Swapping side chains on a nanobody against beta-soluble NSF attachment protein

The target was beta-soluble NSF attachment protein, with this sequence: MDNSGKEKEAIQLMADADKKVKTSGSFLGGMFGGPHKVEEACEMYCRAANMFKMAKNWNAAGNAFCQAARIHMQLQNKHDSATSFIDAGNAFKKADPSEAIKCLNAAVDIYTDMVRQTCVCVSTRHACGCTCV

The starting nanobody, numbered sequentially rather than by an antibody scheme, was: QVQLQESGGGLEQPGGSLRLSCATSGVTFITYLYGWYRQAPGKQRELVATFFGDFIIIYADFVEGRFTISRDNAKNTVYLQMNGLRPEDTAVYYCHARVRRYGGYRSREYWGQGTQVTVSS

Folding the sequences together gives this model.
């Protein structure tokens, strides 16, 4: 499948996931499997994100991973929310570094809250910096 | 199936040093957490140091600059250099990884068997 086909499929998958999230919040949707629909939407967002990566649409990939991260948090899956924000940051890094930083900060905030730690270090090939709060 | 194999524990004197190693084997995964926890007798398991993603490192506050985590991605190995050892560092040290299969949306965590570090005068 060529890159334009992957991108078109990803756009449709995003739209379908958005619809599943909307119907899960309705009165009837919530009564008839809302959490299951939300979990399916999360998987669909992740699949769309990977298709956008193959098409080299880095901003769309990042946005799709951010949607997955939001849904993981809604489902109380904090570890998977943090890992999805890491994925979003890695995708945005290739097109929008300021958005990448926001996503990586969100991931750090989630994880450090879970482990109740106050010092975070960034290690690069050139330097290691630490910040305590 | 992911397996974590620790090595490098042992007996040291206060102020001494040890270097722990943990090799990961298994299929290709995206690694989100890769590092070290410890558990002293009668205490809960606690974070020591971990990589979070490619370039973020989180150290527990008690480390106070004494330990350094590093990795060799070609060998799928993470290291913990432990300097300035104190008796309160006595614990079983566990390698820990949280990984996700390419194409998956849920991560899984794995633990090593543990390696004993004992610091006594």
């Amino acid at each position: 499948m060529d890159n334009s086909g992957k991108e078109k499929e990803a756009i449709q998958l995003m739209a379908d996931a958005d619809k599943k999230v909307k119907t899960s919040g309705s009165f009837l949707g919530g009564m008839f499997g809302g959490p299951h629909k939300v979990e399916e939407a999360c998987e669909m967002y992740c699949r769309a994100a990977n298709m956008f990566k193959m098409a080299k649409n880095w901003n769309a990939a990042g946005n799709a991973f951010c949607q997955a991260a939001r849904i993981h948090m809604q489902l109380q899956n904090k570890h998977d929310s943090a890992t999805s924000f890491i994925d979003a940051g890695n995708a945005f890094k290739k097109a929008d570094p300021s958005e990448a930083i926001k996503c990586l900060n969100a991931a750090v905030d989630i994880y450090t809250d879970m482990v109740r730690q106050t010092c975070v270090c960034v290690s690069t090939r050139h330097a290691c910096g630490c910040t305590c709060v | 199936q992911v397996q974590l194999q620790e090595s490098g524990g042992g007996l040291e004197q206060p102020g001494g040093s040890l270097r722990l190693s943990c090799a990961t084997s298994g299929v290709t995964f995206i690694t989100y957490l890769y590092g070290w926890y410890r558990q002293a007798p009668g205490k809960q398991r606690e974070l020591v140091a971990t990589f979070f993603g490619d370039f973020i490192i989180i150290y527990a506050d008690f480390v106070e600059g004494r330990f350094t985590i590093s990795r060799d991605n070609a060998k799928n190995t993470v290291y913990l250099q432990m300097n300035g050892l104190r008796p309160e560092d006595t614990a079983v040290y566990y390698c820990h990884a949280r990984v996700r299969r390419y194409g998956g949306y849920r991560s899984r965590e794995y633990w090593g068997q543990g390696t004993q570090v004992t610091v006594s005068s």

Every structure and every effect on binding described here was computed, and none was measured.

The first design made two swaps in the starting nanobody, our initial reference: F52L and R98T. F52, in CDR2, had nestled among the target's A82, I86, A107, V108 and Y111, while R98, in CDR3, had leaned on and hydrogen-bonded to target H79. The modelled interface deteriorated. No reliable pose emerged; leucine may have underfilled the hydrophobic patch, but the two effects could not be separated.

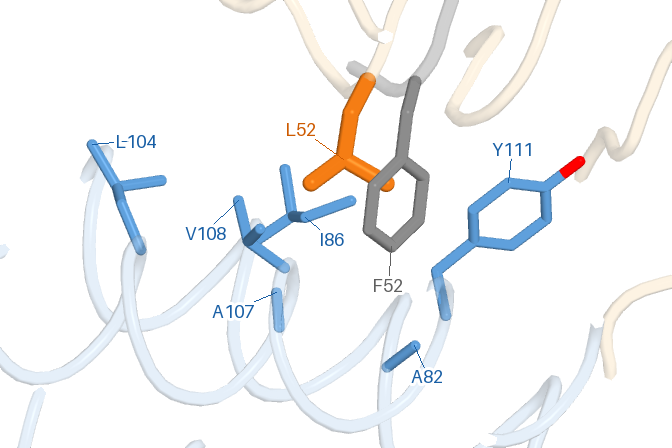
F52L near target I86, V108 and Y111, with the old side chain gray, the new one orange and target residues blue. Throughout, dashed lines are the polar contacts of just the one model drawn; only those that persist from model to model count as bonds in the text.

Next came F55E in CDR2, where the phenylalanine had touched target L104 and shared a backbone hydrogen bond with target S123. This swap was computed to be favorable, and the design became the reference. E55 traded those contacts for a salt bridge to target K93, and binder F52 lost touch with target A82. The charge pair apparently outweighed the losses.

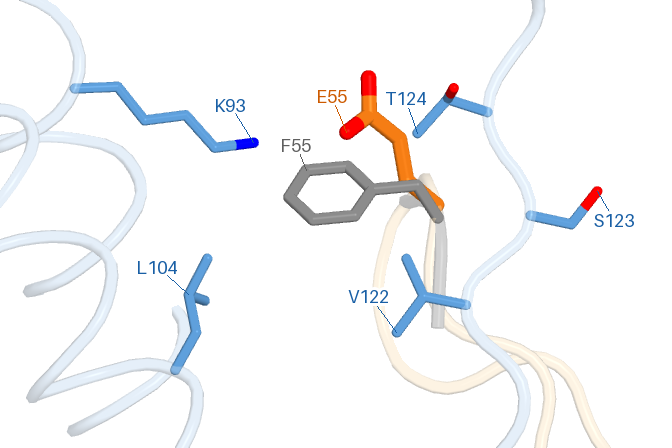
F55E with target K93, L104 and S123.

The third design tried S107V in CDR3, replacing a serine that had hydrogen-bonded to target D80 through both backbone and side chain. The modelled interface deteriorated sharply, and the nanobody could not be placed with confidence. Valine lacks a hydroxyl, which may have mattered with the rest of the loop as it then stood.

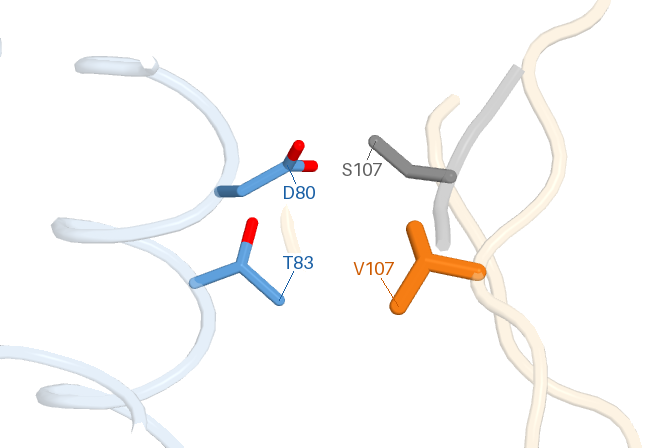
S107V beside target D80 and T83.

In CDR1, L33F enlarged a leucine that had rested against target Y111. The swap was computed to be unfavorable. F33 still reached that tyrosine, but the hydrogen bond from binder R98 to target H79 disappeared, suggesting that the ring disturbed its neighbors without adding anything useful.

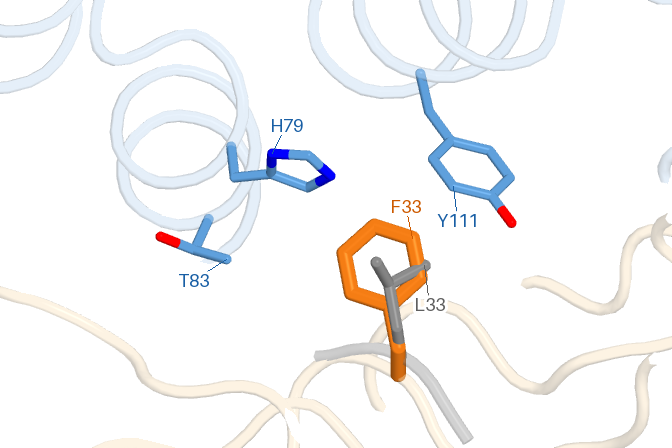
L33F among target H79, T83 and Y111.

The same L33F swap, beside target Y111, was then paired with G53Q, at a CDR2 glycine with no steady target contact. Here the modelled interface deteriorated badly, leaving no trustworthy pose. Since this went beyond the effect of L33F alone, the glutamine probably added a cost of its own.

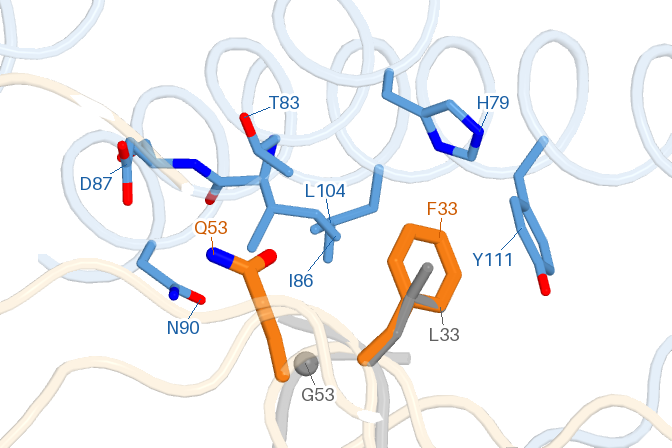
L33F and G53Q laid onto the reference pose, near target I86, N90 and Y111.

What about keeping the size and changing the shape? L33I put an isomer in place of the leucine that touched target Y111. It was computed to be strongly unfavorable, and no dependable contacts could be read. Isoleucine branches closer to the backbone, so this site may have needed leucine's shape as well as its hydrophobicity.

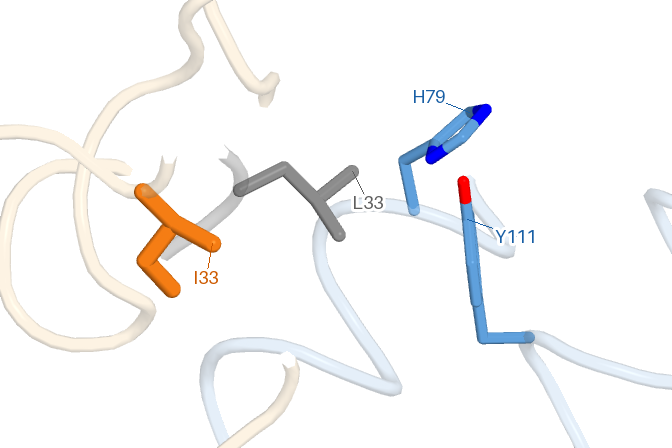
L33I overlaid on the reference pose, with target H79 and Y111.

The following design combined Y59F in CDR2 with Y105K in CDR3. Y59 had lain against target C121, and Y105 against target E43, C46 and H72. The modelled interface deteriorated greatly. F59 made a backbone hydrogen bond with target C121, but K105 only grazed target E43, and binder S107 lost its hydrogen bonds to target D80. Removing the ring at 105 plausibly unsettled CDR3, although neither swap was tried alone.

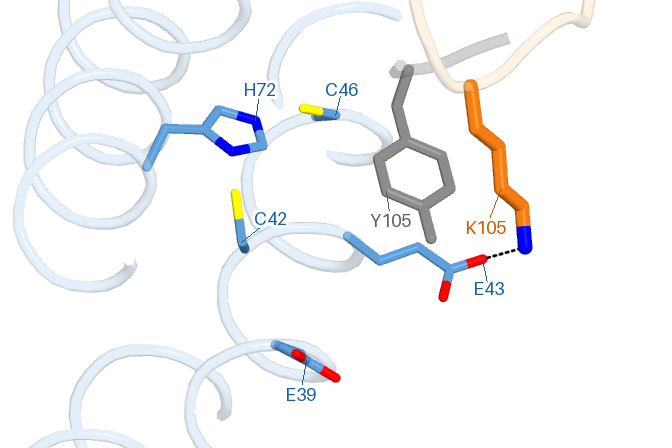
Y105K near target E43, C46 and H72.

Then R98I was combined with S107V, changing the arginine that bonded to target H79 and the serine that bonded to target D80. The modelled interface improved, and both swaps joined F55E in the reference. I98 sat against target H79, while V107 contacted target H79, D80 and T83 and kept the backbone bond to D80. Elsewhere, binder L47 gained a backbone hydrogen bond to target Q117, and binder I56 loosened from target V108. Remember that S107V alone had been computed to be very unfavorable. Perhaps valine could settle onto this helix alongside a compact nonpolar isoleucine, but not alongside a long charged arginine.

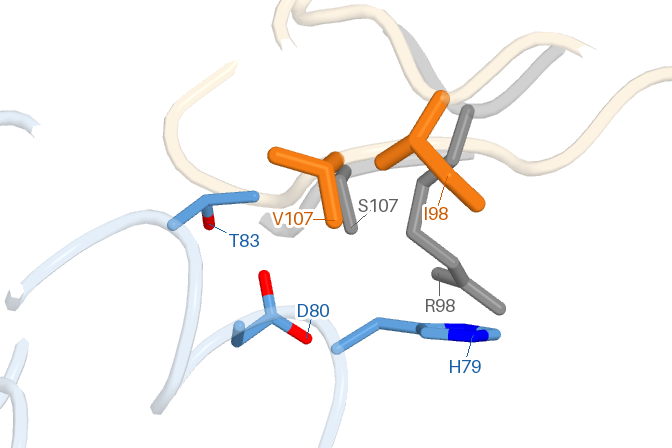
R98I and S107V with target H79, D80 and T83.

On this new reference came G53Q and Y102E. G53 had just brushed target I86, and Y102, in CDR3, had no lasting target contact. The pair was computed to be unfavorable. Yet Q53 lay against target I86 and hydrogen-bonded to target N90, while E102 stayed clear, so the contacts did not explain the result.

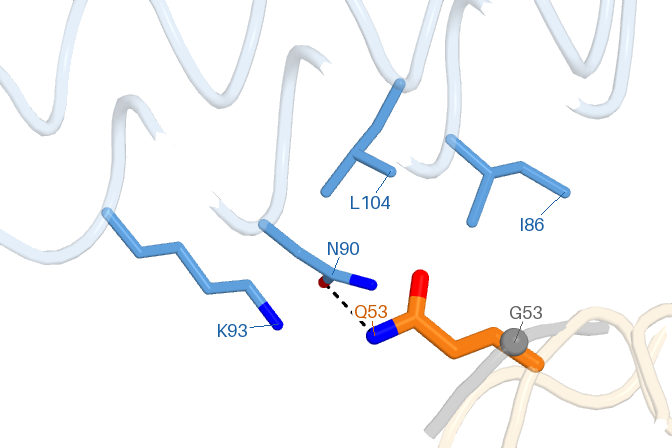
G53Q near target I86, N90, K93 and L104.

T31I in CDR1 and R101P in CDR3 changed two residues that had not steadily engaged the target. The modelled interface was essentially unchanged, and the reference stayed. Neither replacement found a partner, which probably explained the tolerance.

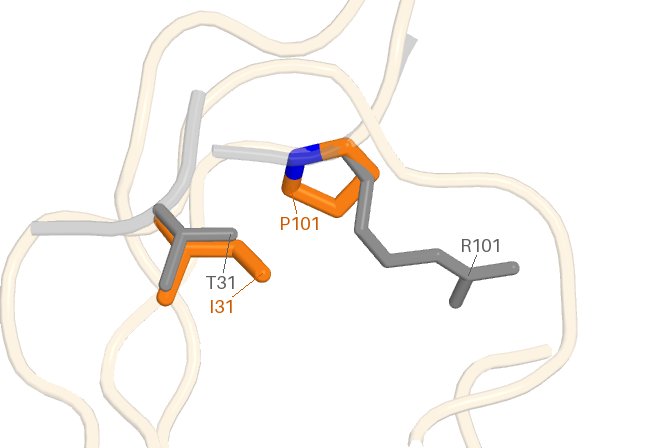
T31I and R101P, with no target residue close enough to draw.

Back in CDR2, I58F replaced an isoleucine seated against target Y111 and V120. A large deterioration of the modelled interface followed, with no convincing pose. The rigid ring may have been too bulky for a spot where a target helix and strand came together.

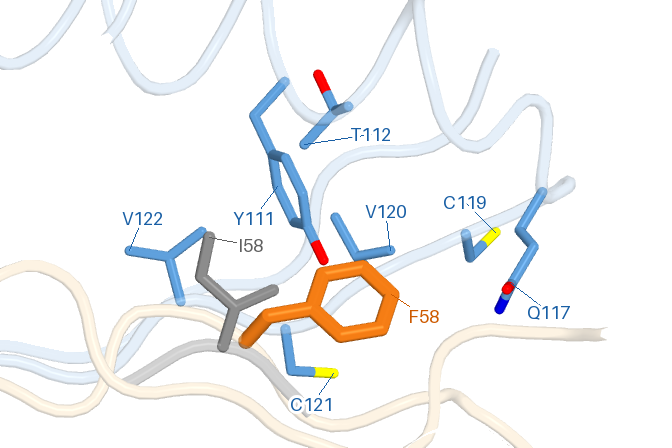
I58F laid onto the reference pose, near target Y111, V120 and C121.

Y32H altered a CDR1 tyrosine that had spanned target T83, I86 and D87 and hydrogen-bonded to that aspartate. This was computed to be unfavorable. H32 kept the hydrogen bond and still touched target T83 and I86, but no longer packed against D87. The larger ring's coverage therefore seemed to matter along with the bond.

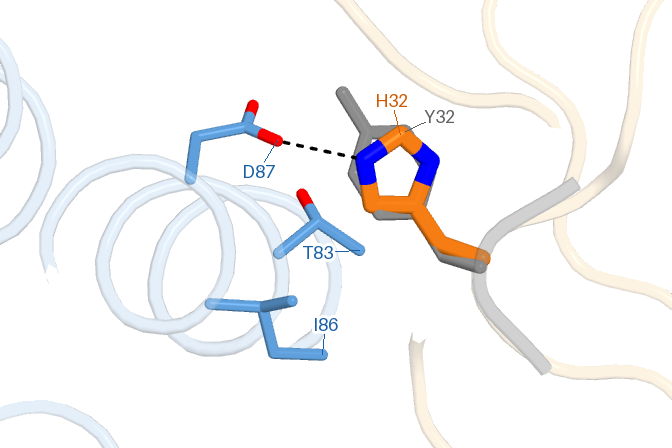
Y32H beside target T83, I86 and D87.

Another design paired F52L with I56T in CDR2. F52 had contacted target I86, A107, V108 and Y111, whereas I56 had only skimmed target L104, V108 and V122 through T124. The modelled interface deteriorated steeply. L52 no longer reached target Y111, and binder T50 and I58 lost it too. There were gains: binder T56 and I58 met target T124 and V108, and binder D54 and R106 formed salt bridges with target K93 and E39, respectively, though R106 stopped packing against target D80. The loss around Y111 was a likely cause, but neither swap was isolated.

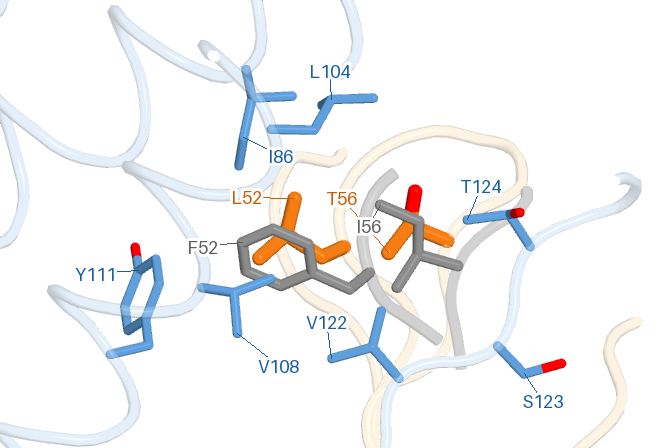
F52L and I56T with target I86, V108, Y111 and T124.

Y102E was then tried alone, at the tyrosine that had no steady partner on the target. It was computed to be about neutral and was not kept. The glutamate also stayed out of the interface, where its charge apparently mattered little.

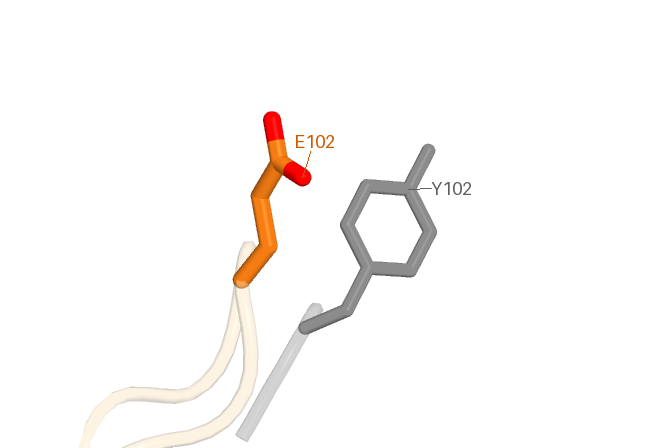
Y102E, with no target residue near enough to be shown.

Y32F and R100F both concerned target D87. Y32 had hydrogen-bonded to it while covering target T83 and I86, and R100, in CDR3, had formed a salt bridge with it. Together they were computed to be highly unfavorable, and the pose became uncertain. Two nonpolar rings may have left the carboxylate without polar partners, though each swap's share remained unknown.

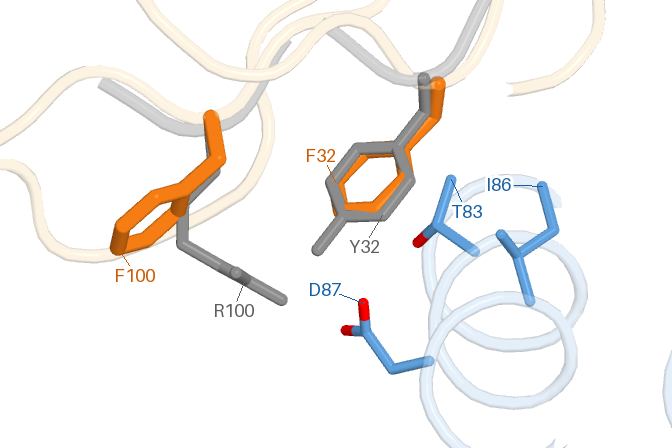
Y32F and R100F overlaid on the reference pose, with target T83, I86 and D87.

Next, Y32W and F52E replaced the tyrosine over target T83, I86 and D87 and the phenylalanine among target I86, A107, V108 and Y111. The modelled interface deteriorated severely, and no reliable placement was found. Burying a charge in a hydrophobic patch is usually costly, and tryptophan may have been too large; either could have contributed.

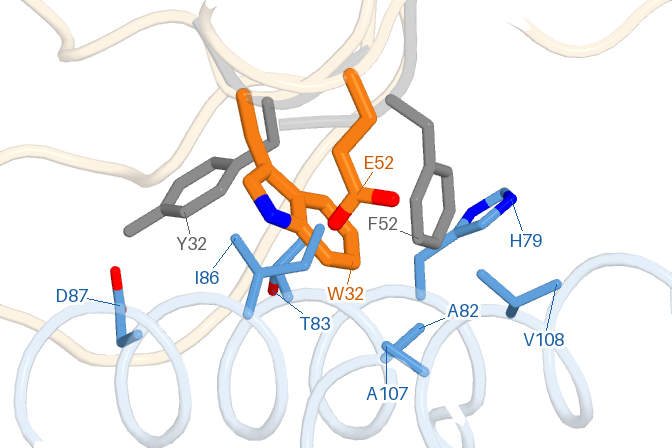
Y32W and F52E laid onto the reference pose, near target T83, I86, D87 and V108.

G53Q was also tried by itself, at the glycine that lightly touched target I86. The swap was computed to be strongly unfavorable. Q53 again met target I86 and hydrogen-bonded to target N90, but binder I58 lost contact with target Y111. Glycine's small size or backbone freedom may have let CDR2 seat properly. This also pointed to G53Q as the liability in its pairing with Y102E, although why that pair suffered less was unclear.

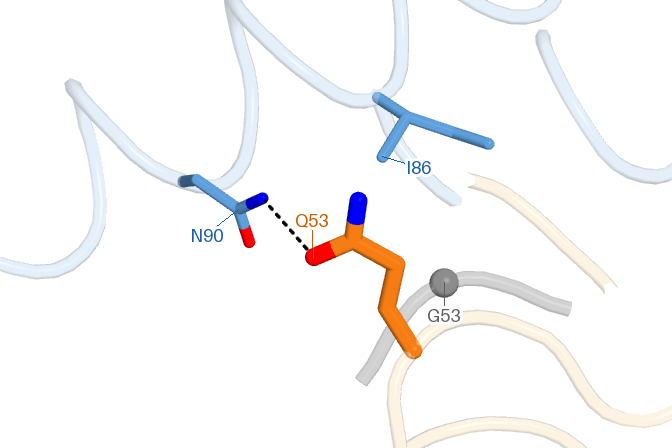
G53Q beside target I86 and N90.

L33Y came together with R106P in CDR3. L33 had touched target Y111, while R106 had hydrogen-bonded to target N77 and lain against target D80 in a salt bridge. The modelled interface deteriorated. Y33 contacted target H79, T83 and Y111 and hydrogen-bonded to the histidine, but P106 scarcely reached target D80. Losing the arginine's polar contacts may have outweighed the gains, though the tyrosine could have carried its own cost.

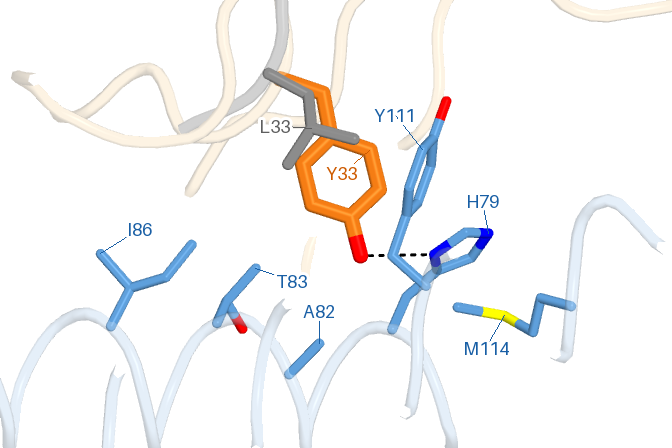
L33Y among target H79, T83 and Y111.

The best design overall carried F55E, R98I and S107V. Its interface was confidently modelled and computed to be far more favorable than the starting one. Its sequence was: QVQLQESGGGLEQPGGSLRLSCATSGVTFITYLYGWYRQAPGKQRELVATFFGDEIIIYADFVEGRFTISRDNAKNTVYLQMNGLRPEDTAVYYCHAIVRRYGGYRVREYWGQGTQVTVSS

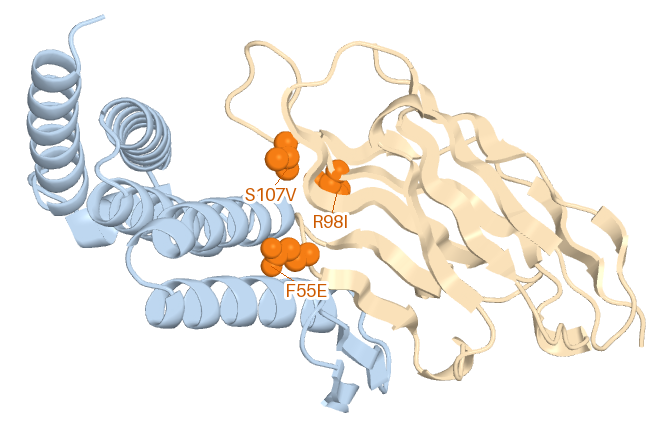
The whole final complex, with the target pale blue, the binder pale orange, and the F55E, R98I and S107V side chains as orange spheres.

So what did this target want from a binder? The predictions favored closely fitted packing around target Y111, supplied by binder L33, L47, T50, F52 and I58, with a hydrogen bond from framework Y37. The aromatic ring at binder position 52 also covered target I86, A107 and V108. Beside that patch, the backbones of binder I57, Y59 and D61 paired with the target strand at S123, C121 and C119.

Around this core, the predictions favored complementary polar groups: the binder's Y32 and R100 for target D87, its R106 for target N77 and D80, and its E55 for target K93. Against target H79, D80 and T83, they preferred branched nonpolar side chains at binder positions 98 and 107, introduced together.

They argued against reshaping binder L33, enlarging I58 or G53, shrinking Y32, or installing V107 while R98 remained. Designs that removed the binder's F52 ring or the polar partners of target D87 also fared poorly, though that evidence came from paired swaps. Binder positions 31, 101 and 102 tolerated the swaps tried without benefit. Throughout, new contacts did not make up for a predicted loss of packing around target Y111.